The target is a bacterial RelE/StbE replicon stabilization toxin, from a family of toxin-antitoxin proteins. Its site spanned the face of a beta sheet, an adjoining helix and the surrounding loops, mixing hydrophobic side chains with charges of both signs.

Target sequence: MTWTVEWDDRARRELRQLDQQVQRDVLKYFSGRIATGKDPRSFGKPLQHELQGLWRYRIGNYRAICHIDNDHLVVLVVAIGHRRQVYQ

Starting nanobody: QVQLQESGGGLVQPGGSLTLSCAASGYTEVAILMGWFRQAPGKENEGVAAITISRGRPTYADSVKGRFTISRDNAKDTVYLRMNSLKPEDTAIYYCASFGFHPDIGDIYKYWGQGTQVTVSS

Predicted starting complex, target first:
């Protein structure tokens, strides 16, 4: 059973706005975990119980939002951005 | 701000069909996913179906798989829920939702419609 990682056009644009080292770290985060056959839901957090497929992933100071298609084994990265603190 | 307007609800017999629509306006470019939730009297709100904005990738609750189809009109910022083989258990207020993400904040914004009633009764 092999999961694939895909990138939505918006998420690709957001990724390209980050420092190159951060880009490599983010890509390595997903490729390293998915390549081992690990269920992507085992290392992420669901956004809502009933939404069926939106998951949040923390990568250092960054947060990625993914849509998980369990039927086709696809992790689609739909957004990525810096994890901003609005309170301390 | 995103504003969402649902339509298409009504009364239908068991086994019947309805199509709900949700028109989005405002800051729709922040949206990453749109979907449908429902709430029956005395029950918790539950997700029904969702579709990603760019790729159009759908997700369904197990209770509706094979009966409901979510789709999106690329040109109109409109999402549809085609509901076939309706059962009394599908009776609920159906809400459209839009989920947006701002990279500088790093969190999800949720916008909700007003809801449309679907009643499945013999």
């Amino acid at each position: 059973m092999t999961w694939t990682v895909e990138w939505d056009d918006r998420a690709r644009r957001e990724l390209r706005q980050l420092d190159q080292q951060v880009q490599r770290d983010v890509l390595k985060y997903f490729s390293g975990r998915i390549a081992t056959g690990k269920d992507p839901r085992s290392f992420g957090k669901p956004l809502q119980h009933e939404l069926q497929g939106l998951w949040r992933y923390r990568i250092g100071n960054y947060r990625a939002i993914c849509h998980i298609d369990n039927d086709h084994l696809v992790v689609l990265v739909v957004a990525i951005g810096h994890r901003r603190q609005v309170y301390q | 701000q995103v504003q969402l307007q649902e339509s298409g609800g009504g009364l239908v017999q068991p086994g019947g069909s309805l199509t709900l629509s949700c028109a989005a306006s405002g800051y729709t470019e922040v949206a990453i996913l749109m979907g449908w939730f429902r709430q029956a009297p005395g029950k918790e709100n539950e997700g029904v179906a969702a579709i990603t904005i760019s790729r159009g990738r759908p997700t369904y609750a197990d209770s509706v798989k094979g009966r409901f189809t979510i789709s999106r009109d690329n040109a109109k910022d409109t999402v549809y829920l085609r509901m076939n083989s309706l059962k009394p258990e599908d009776t609920a207020i159906y809400y459209c939702a839009s989920f947006g993400f701002h990279p500088d904040i790093g969190d999800i914004y949720k916008y909700w419609g007003q809801g449309t009633q679907v009643t499945v009764s013999s």

Structures and binding outcomes alike were computed, and none was checked by experiment. Nanobody numbering is sequential, and residues belong to the binder unless marked as the target's. Each variant was built on, and compared with, the reference, meaning the best design up to that point.

At the start, CDR1 lay against target R10 and a hydrophobic patch formed by target I65, V78 and A79. CDR2 met the acidic target residues E6, D8 and D69, while CDR3 reached from the patch to target R63 and R84.

E29K+R57P+D104V greatly impaired predicted binding. In CDR2, R57 had formed salt bridges with target E6 and D69 and rested on target H67 and V74. Proline offers neither that charge nor that reach, a plausible cost, although the variant had no reliable pose in which to check it or the other edits.

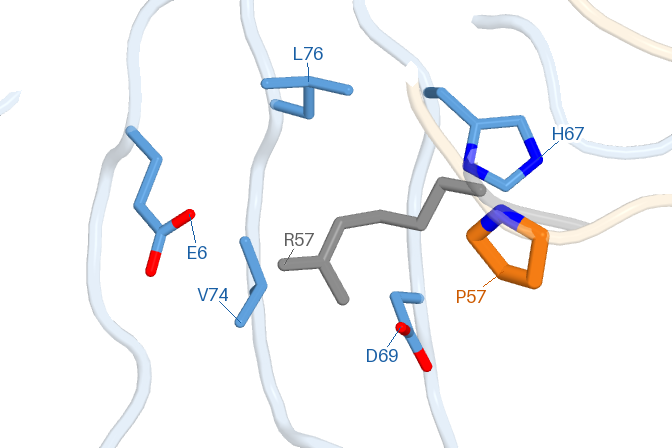
R57P near target E6, H67, D69 and V74, with the old side chain gray, the new one orange and target residues blue. Each close-up shows one of several predicted models, with close polar atoms joined by dashes; only those that persist from model to model count as bonds in the text.

With V30G+F101R+I108V+Y109Q in place, predicted binding was stronger, and this variant became the reference. In CDR3, F101 had lain on target I65 and A79. In the shifted pose, R101 formed salt bridges with target D8 and E14 and hydrogen-bonded to the backbone of target V78, which probably outweighed its closeness to the positive target R10. V108 kept target L47 but lost target I65, and neither G30 nor Q109 made a steady contact.

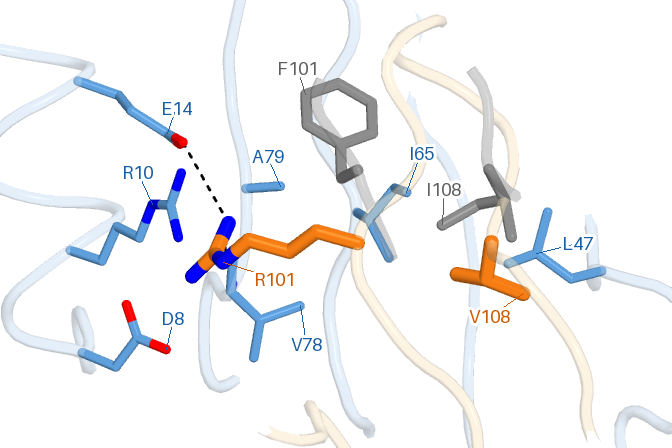
F101R and I108V with target D8, R10, E14, L47, I65 and V78.

The binder next received I32M+R101S+V108I, and the predicted outcome was a decline. Serine gave up arginine's salt bridges and backbone hydrogen bond, only grazing target R10. M32 still met target V78 and I108 regained target I65, so the loss of the long cation was the likeliest cause.

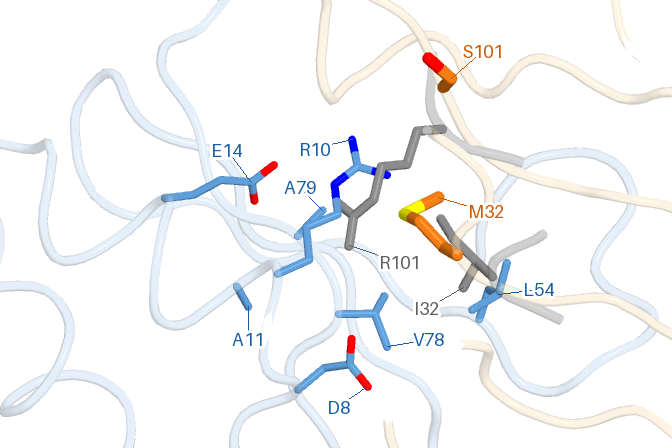
R101S and I32M near target D8, R10, E14 and V78.

The L33R+F99K+D107A variant was expected to bind far more weakly than the reference, and it had no dependable pose. L33 in CDR1 and F99 in CDR3 had both rested on target L54. Placing positive charges against that leucine probably spoiled a hydrophobic contact, whereas D107 had hardly engaged the target.

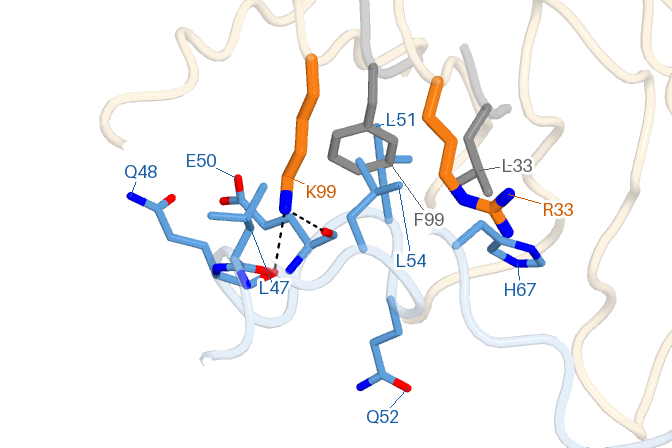
F99K and L33R near target L51, L54 and H67.

E29I+P58A+F99I left predicted binding about where it was, and the reference stood. I29 dropped a salt bridge to target R10, A58 lost a marginal contact, and I99 packed against target L51 instead of L54. This suggested that the bridge was dispensable and that position 99 could accept another hydrophobic side chain.

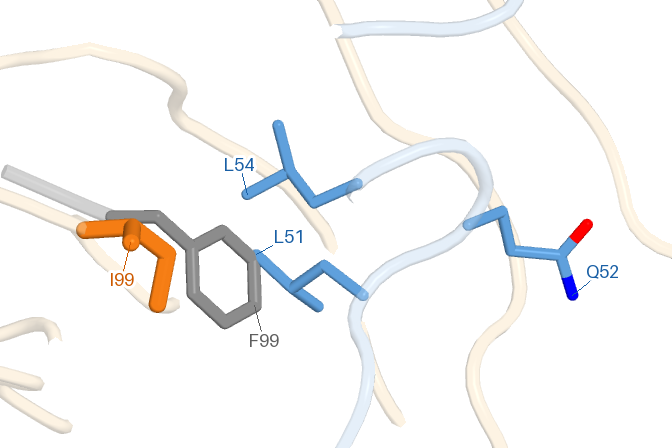
F99I beside target L51, Q52 and L54.

With R55G+R101Y+V108G, modelled binding was weaker than for the reference. The pose shifted, and Y101 lay on target I65 and A79 much as the original phenylalanine had, without arginine's salt bridges. The glycines also removed packing, on target L76 at position 55 and target L47 at 108, so the cost may have been shared.

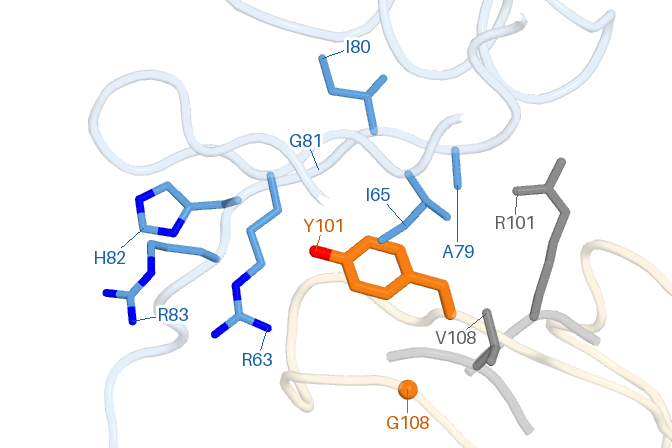
R101Y and V108G near target R63, I65, A79 and G81.

Introducing R57L+P58T+D104R brought a decline in predicted binding. L57 found target L76 in a shifted pose but could not replace the salt bridge to target E6, and T58 made only glancing contact. D104 in CDR3 had paired with target R84 in the reference, while R104 held nothing steadily. Both lost charge pairs plausibly mattered.

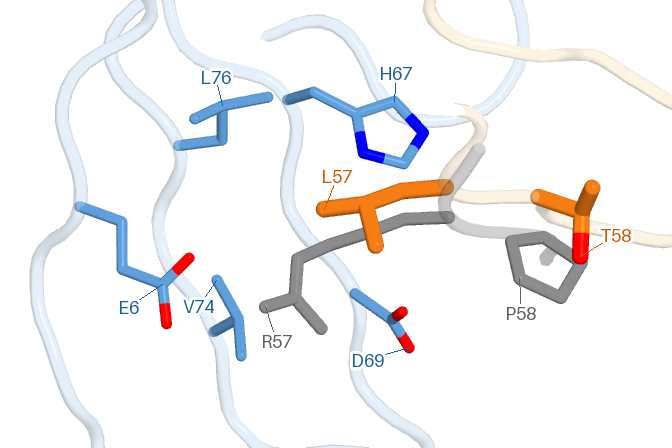
R57L and P58T near target E6, H67, D69, V74 and L76.

The I32T+R101P+D104E variant was expected to bind more weakly than the reference. T32 added a hydrogen bond to target R10, but P101 offered only packing on target R10 and A79 in place of salt bridges. E104 lost target R84 despite keeping its charge, hinting that side-chain length mattered there too.

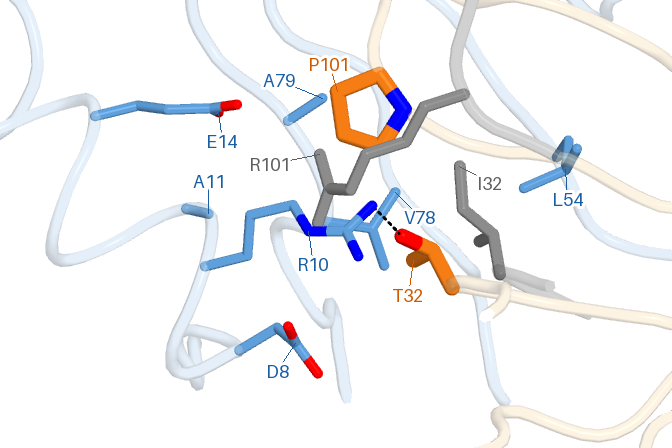
R101P and I32T near target D8, R10, E14, V78 and A79.

A50L+R57S+D104Y impaired predicted binding. Serine was apparently too short to keep arginine's hold on target E6 and V74, and Y104 gave up the pairing with target R84. The larger L50 in CDR2 merely brushed target E50 and Q52, offering little in return.

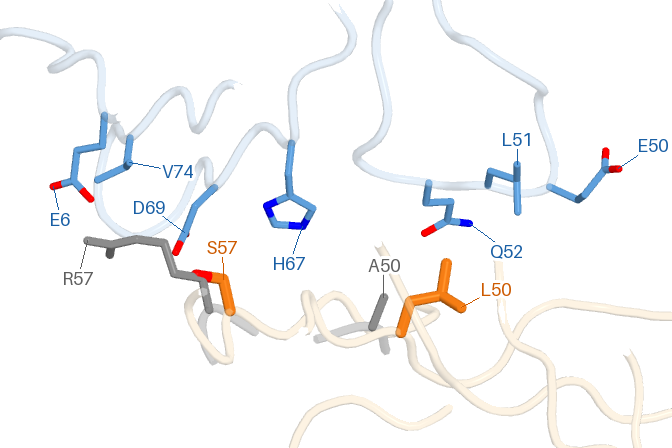
R57S and A50L near target E6, E50, Q52 and V74.

With E29Y+T59D+K110L in place, predicted binding was far weaker, and no convincing pose emerged. T59 in CDR2 had sat near target D69, where an aspartate might be repelled. The other edits replaced E29, which had paired with target R10, and K110 in CDR3, which had leaned on target Q48. Their shares of the damage could not be separated.

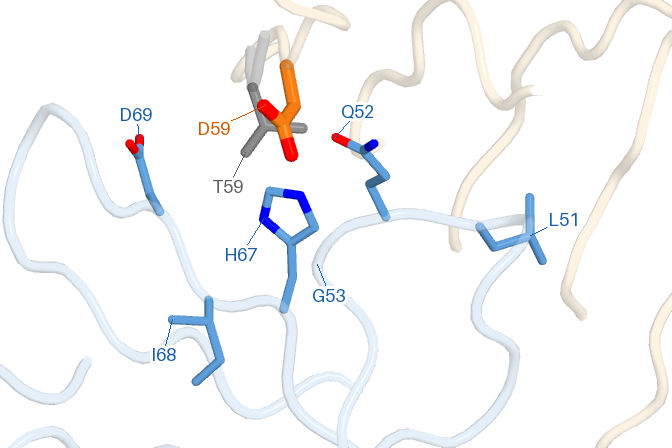
T59D near target Q52, H67, I68 and D69.

The edits R57M+I105H+G106I produced a computed decline in binding. M57 kept target V74 but lost the salt bridge to target E6. In CDR3, H105 surrendered isoleucine's packing on target R63, I80 and G81. I106 took over that surface as the pose shifted, but lost glycine's backbone hydrogen bond to target R56. The new hydrophobic contact apparently did not repay the losses.

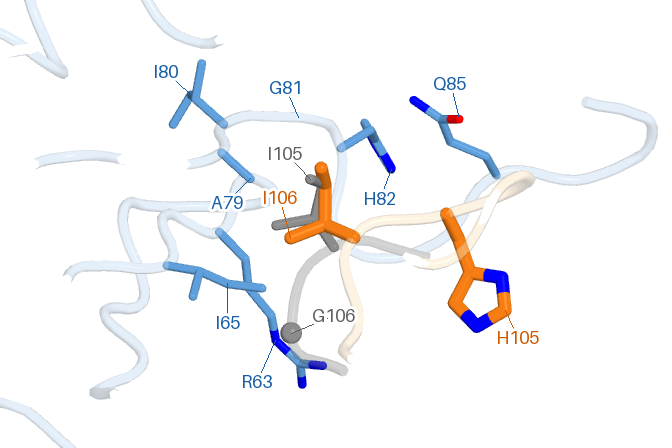
G106I and I105H near target R63, I65, I80 and G81, with the old binder laid onto the new pose.

The E29G+F99L+R101H variant was expected to bind less tightly than the reference. The pose moved, G29 lost target R10, and L99 kept target L54 while adding target Y87. H101 packed on target R10 but no longer paired with the acids, consistent with histidine being shorter than arginine and mostly uncharged.

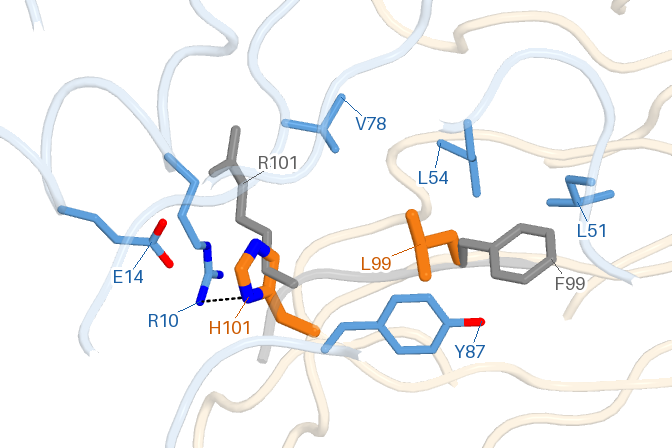
R101H and F99L near target R10, E14, L54 and Y87, with the old binder laid onto the new pose.

E29K+R101T+G106L weakened predicted binding. T101 hydrogen-bonded to target R10, apparently a poor exchange for arginine's salt bridges. K29 put a like charge where glutamate had paired with that same target residue, and L106 traded the backbone bond to target R56 for packing on target R63.

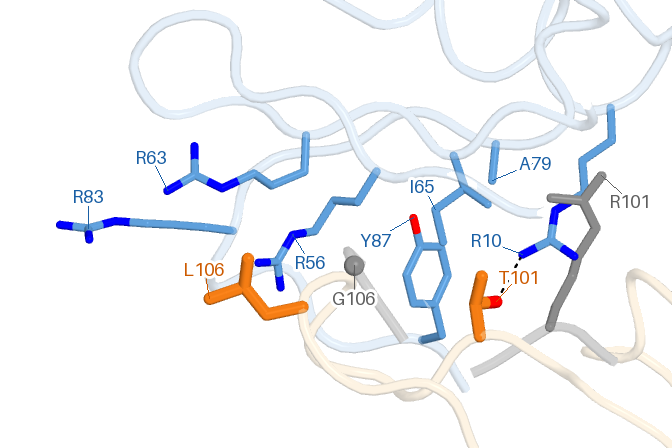
R101T and G106L near target R10, R56 and R63.

With E29S+S54N+R55T in place, predicted binding was stronger, making this the new reference. In CDR2, N54 added a hydrogen bond to target D8, and T55 packed on target D8 and L76. R55 had bonded to the backbone of target W7 but sat close to target R12, so its removal may have eased repulsion. R57 also regained target H67 and D69, while S29 held target R10 through its backbone instead of a salt bridge.

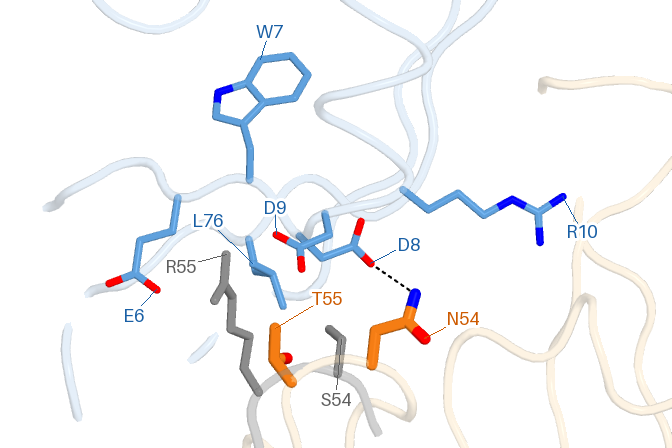
R55T and S54N near target W7, D8 and L76.

The binder then received I32L+D107P+K110F, and predicted binding declined. F110 packed broadly on target L47, L51, L54 and Y87, but lost lysine's hydrogen bonds to target Q48 and the backbone of target L47. The pose shifted, L32 met target R10 instead of V78, P107 reached target Q88, and R57 and T59 lost their packing on target H67. Added bulk may have displaced a better overall fit.

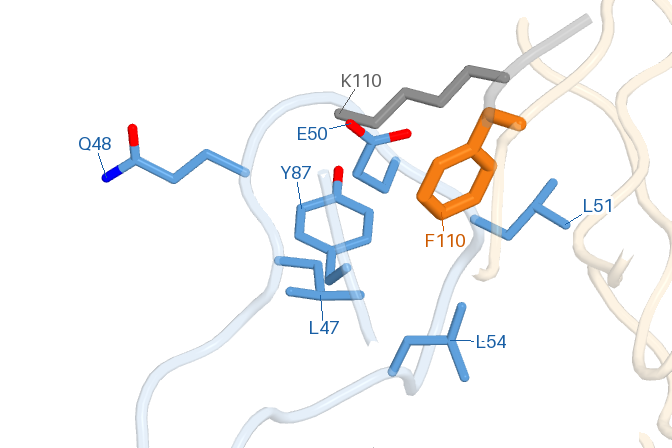
K110F among target L47, Q48, L51, L54 and Y87.

The G30Y+F99Y+R101Q+D107F variant was expected to bind far more weakly than the reference. In a shifted pose, neutral Q101 lost the salt bridge to target E14 and the backbone bond to target V78. Y99 kept target L51 and L54, Y30 gained a backbone bond to target R10, and F107 found no steady partner. Losing arginine probably contributed, but the contacts did not fully explain so large a drop.

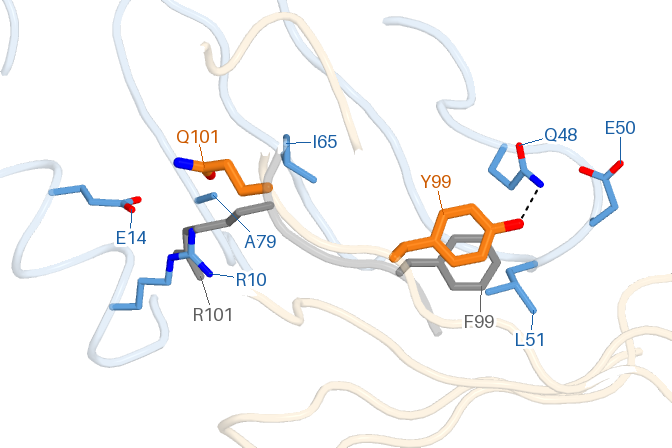
R101Q and F99Y near target R10, E14, Q48 and L51.

I32M+R101L+P103D+V108S sharply impaired predicted binding and gave a different pose. L101 settled on the hydrophobic surface around target I65 and A79, without the bridge to target E14, and S108 lost valine's packing on target L47 and I65. M32 moved from target V78 to A79, and D103 made no steady contact. Losing both a charge pair and a hydrophobic anchor may have unseated CDR3.

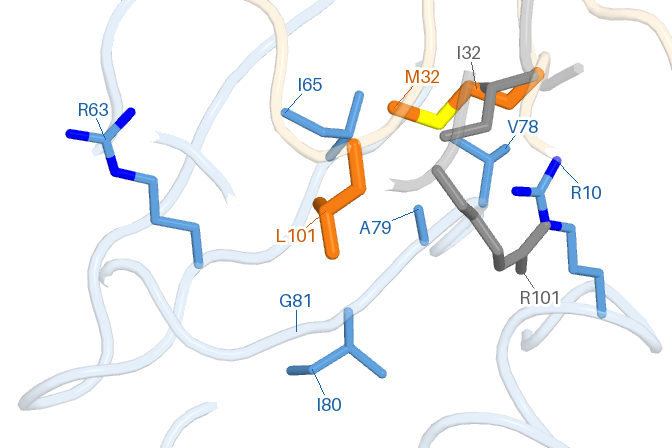
R101L and I32M near target R10, I65, V78 and A79, with the old binder laid onto the new pose.

With A50L+T59I+G106S, modelled binding was far weaker than for the reference. I59 still touched target H67 but lost threonine's hydrogen bond to it and the packing on target D69. L50 remained marginal, and S106 gained a backbone bond to target R56. The threonine hydroxyl may have mattered, though these modest changes hardly accounted for the size of the loss.

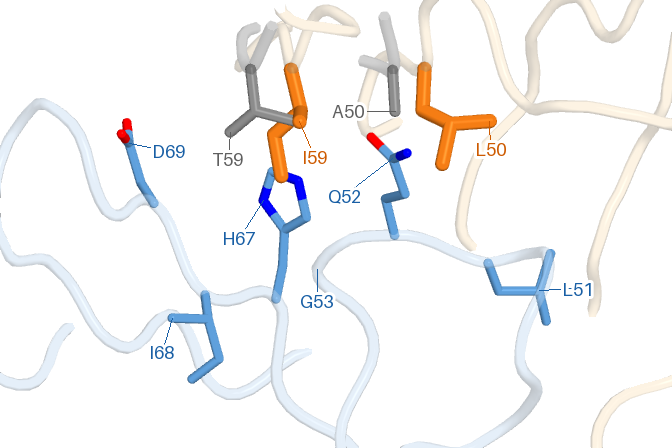
T59I and A50L near target L51, Q52, H67 and D69.

CDR1 received A31I+I32L+L33V, and the predicted outcome was an improvement that made this variant the reference. L32 covered target I65, V78 and A79, where isoleucine had packed only on target V78. V33 eased away from target H67, and I31 made no steady contact. Fuller coverage of the patch was the likely gain, but I32L had also appeared in a weaker variant, so its fit probably depended on the accompanying edits.

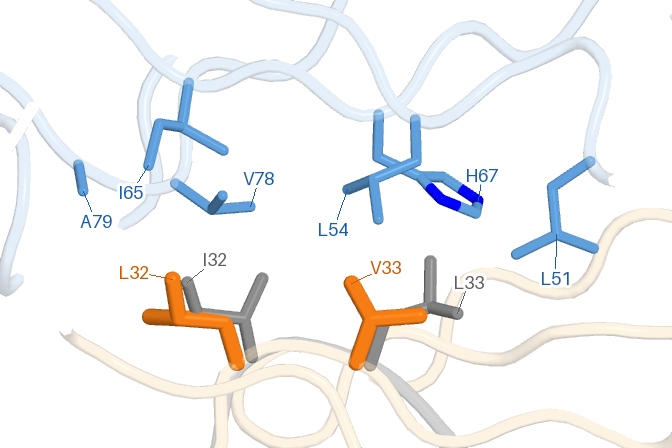
I32L and L33V near target L54, I65, H67, V78 and A79.

That variant was the best overall, carrying E29S+V30G+A31I+I32L+L33V+S54N+R55T+F101R+I108V+Y109Q. It was predicted to bind far better than the starting nanobody, with a confidently modelled interface.

Final nanobody: QVQLQESGGGLVQPGGSLTLSCAASGYTSGILVMGWFRQAPGKENEGVAAITINTGRPTYADSVKGRFTISRDNAKDTVYLRMNSLKPEDTAIYYCASFGRHPDIGDVQKYWGQGTQVTVSS

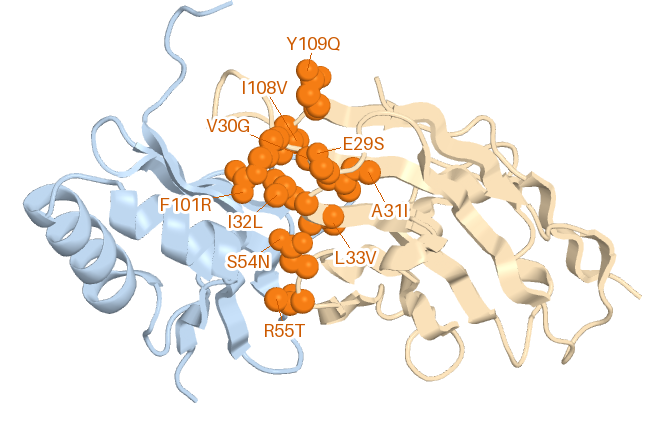
The final complex, with the target pale blue, the binder pale orange and side chains that differ from the start shown as orange spheres.

Edits always came in groups, so the preferences at single positions remained inferences. The predictions most consistently favored arginine at 101, reaching target E14, and at 57, pairing with target E6 and D69. Every variant that replaced either arginine fared worse, whether the substitute was small, polar or hydrophobic.

Between and beside those charges, the predictions favored hydrophobic side chains of fitting size: L32 on target I65, V78 and A79, F99 on target L51 and L54, V108 on target L47 and I65, and I105 against target R63 and G81. Framework F37 added packing on target Q48, E50 and L51. Compact polar residues suited CDR2, with N54 and T55 near target D8 and T52 and T59 on target H67. K110 supplied hydrogen bonds at target L47 and Q48, and G106 a backbone bond to target R56.

The predictions argued against positive charges facing target L54, an acid beside target D69, enlarging A50 or G106, and trading polar contacts for hydrophobic bulk. They also favored keeping D104, although its pairing with target R84 was not among the final contacts.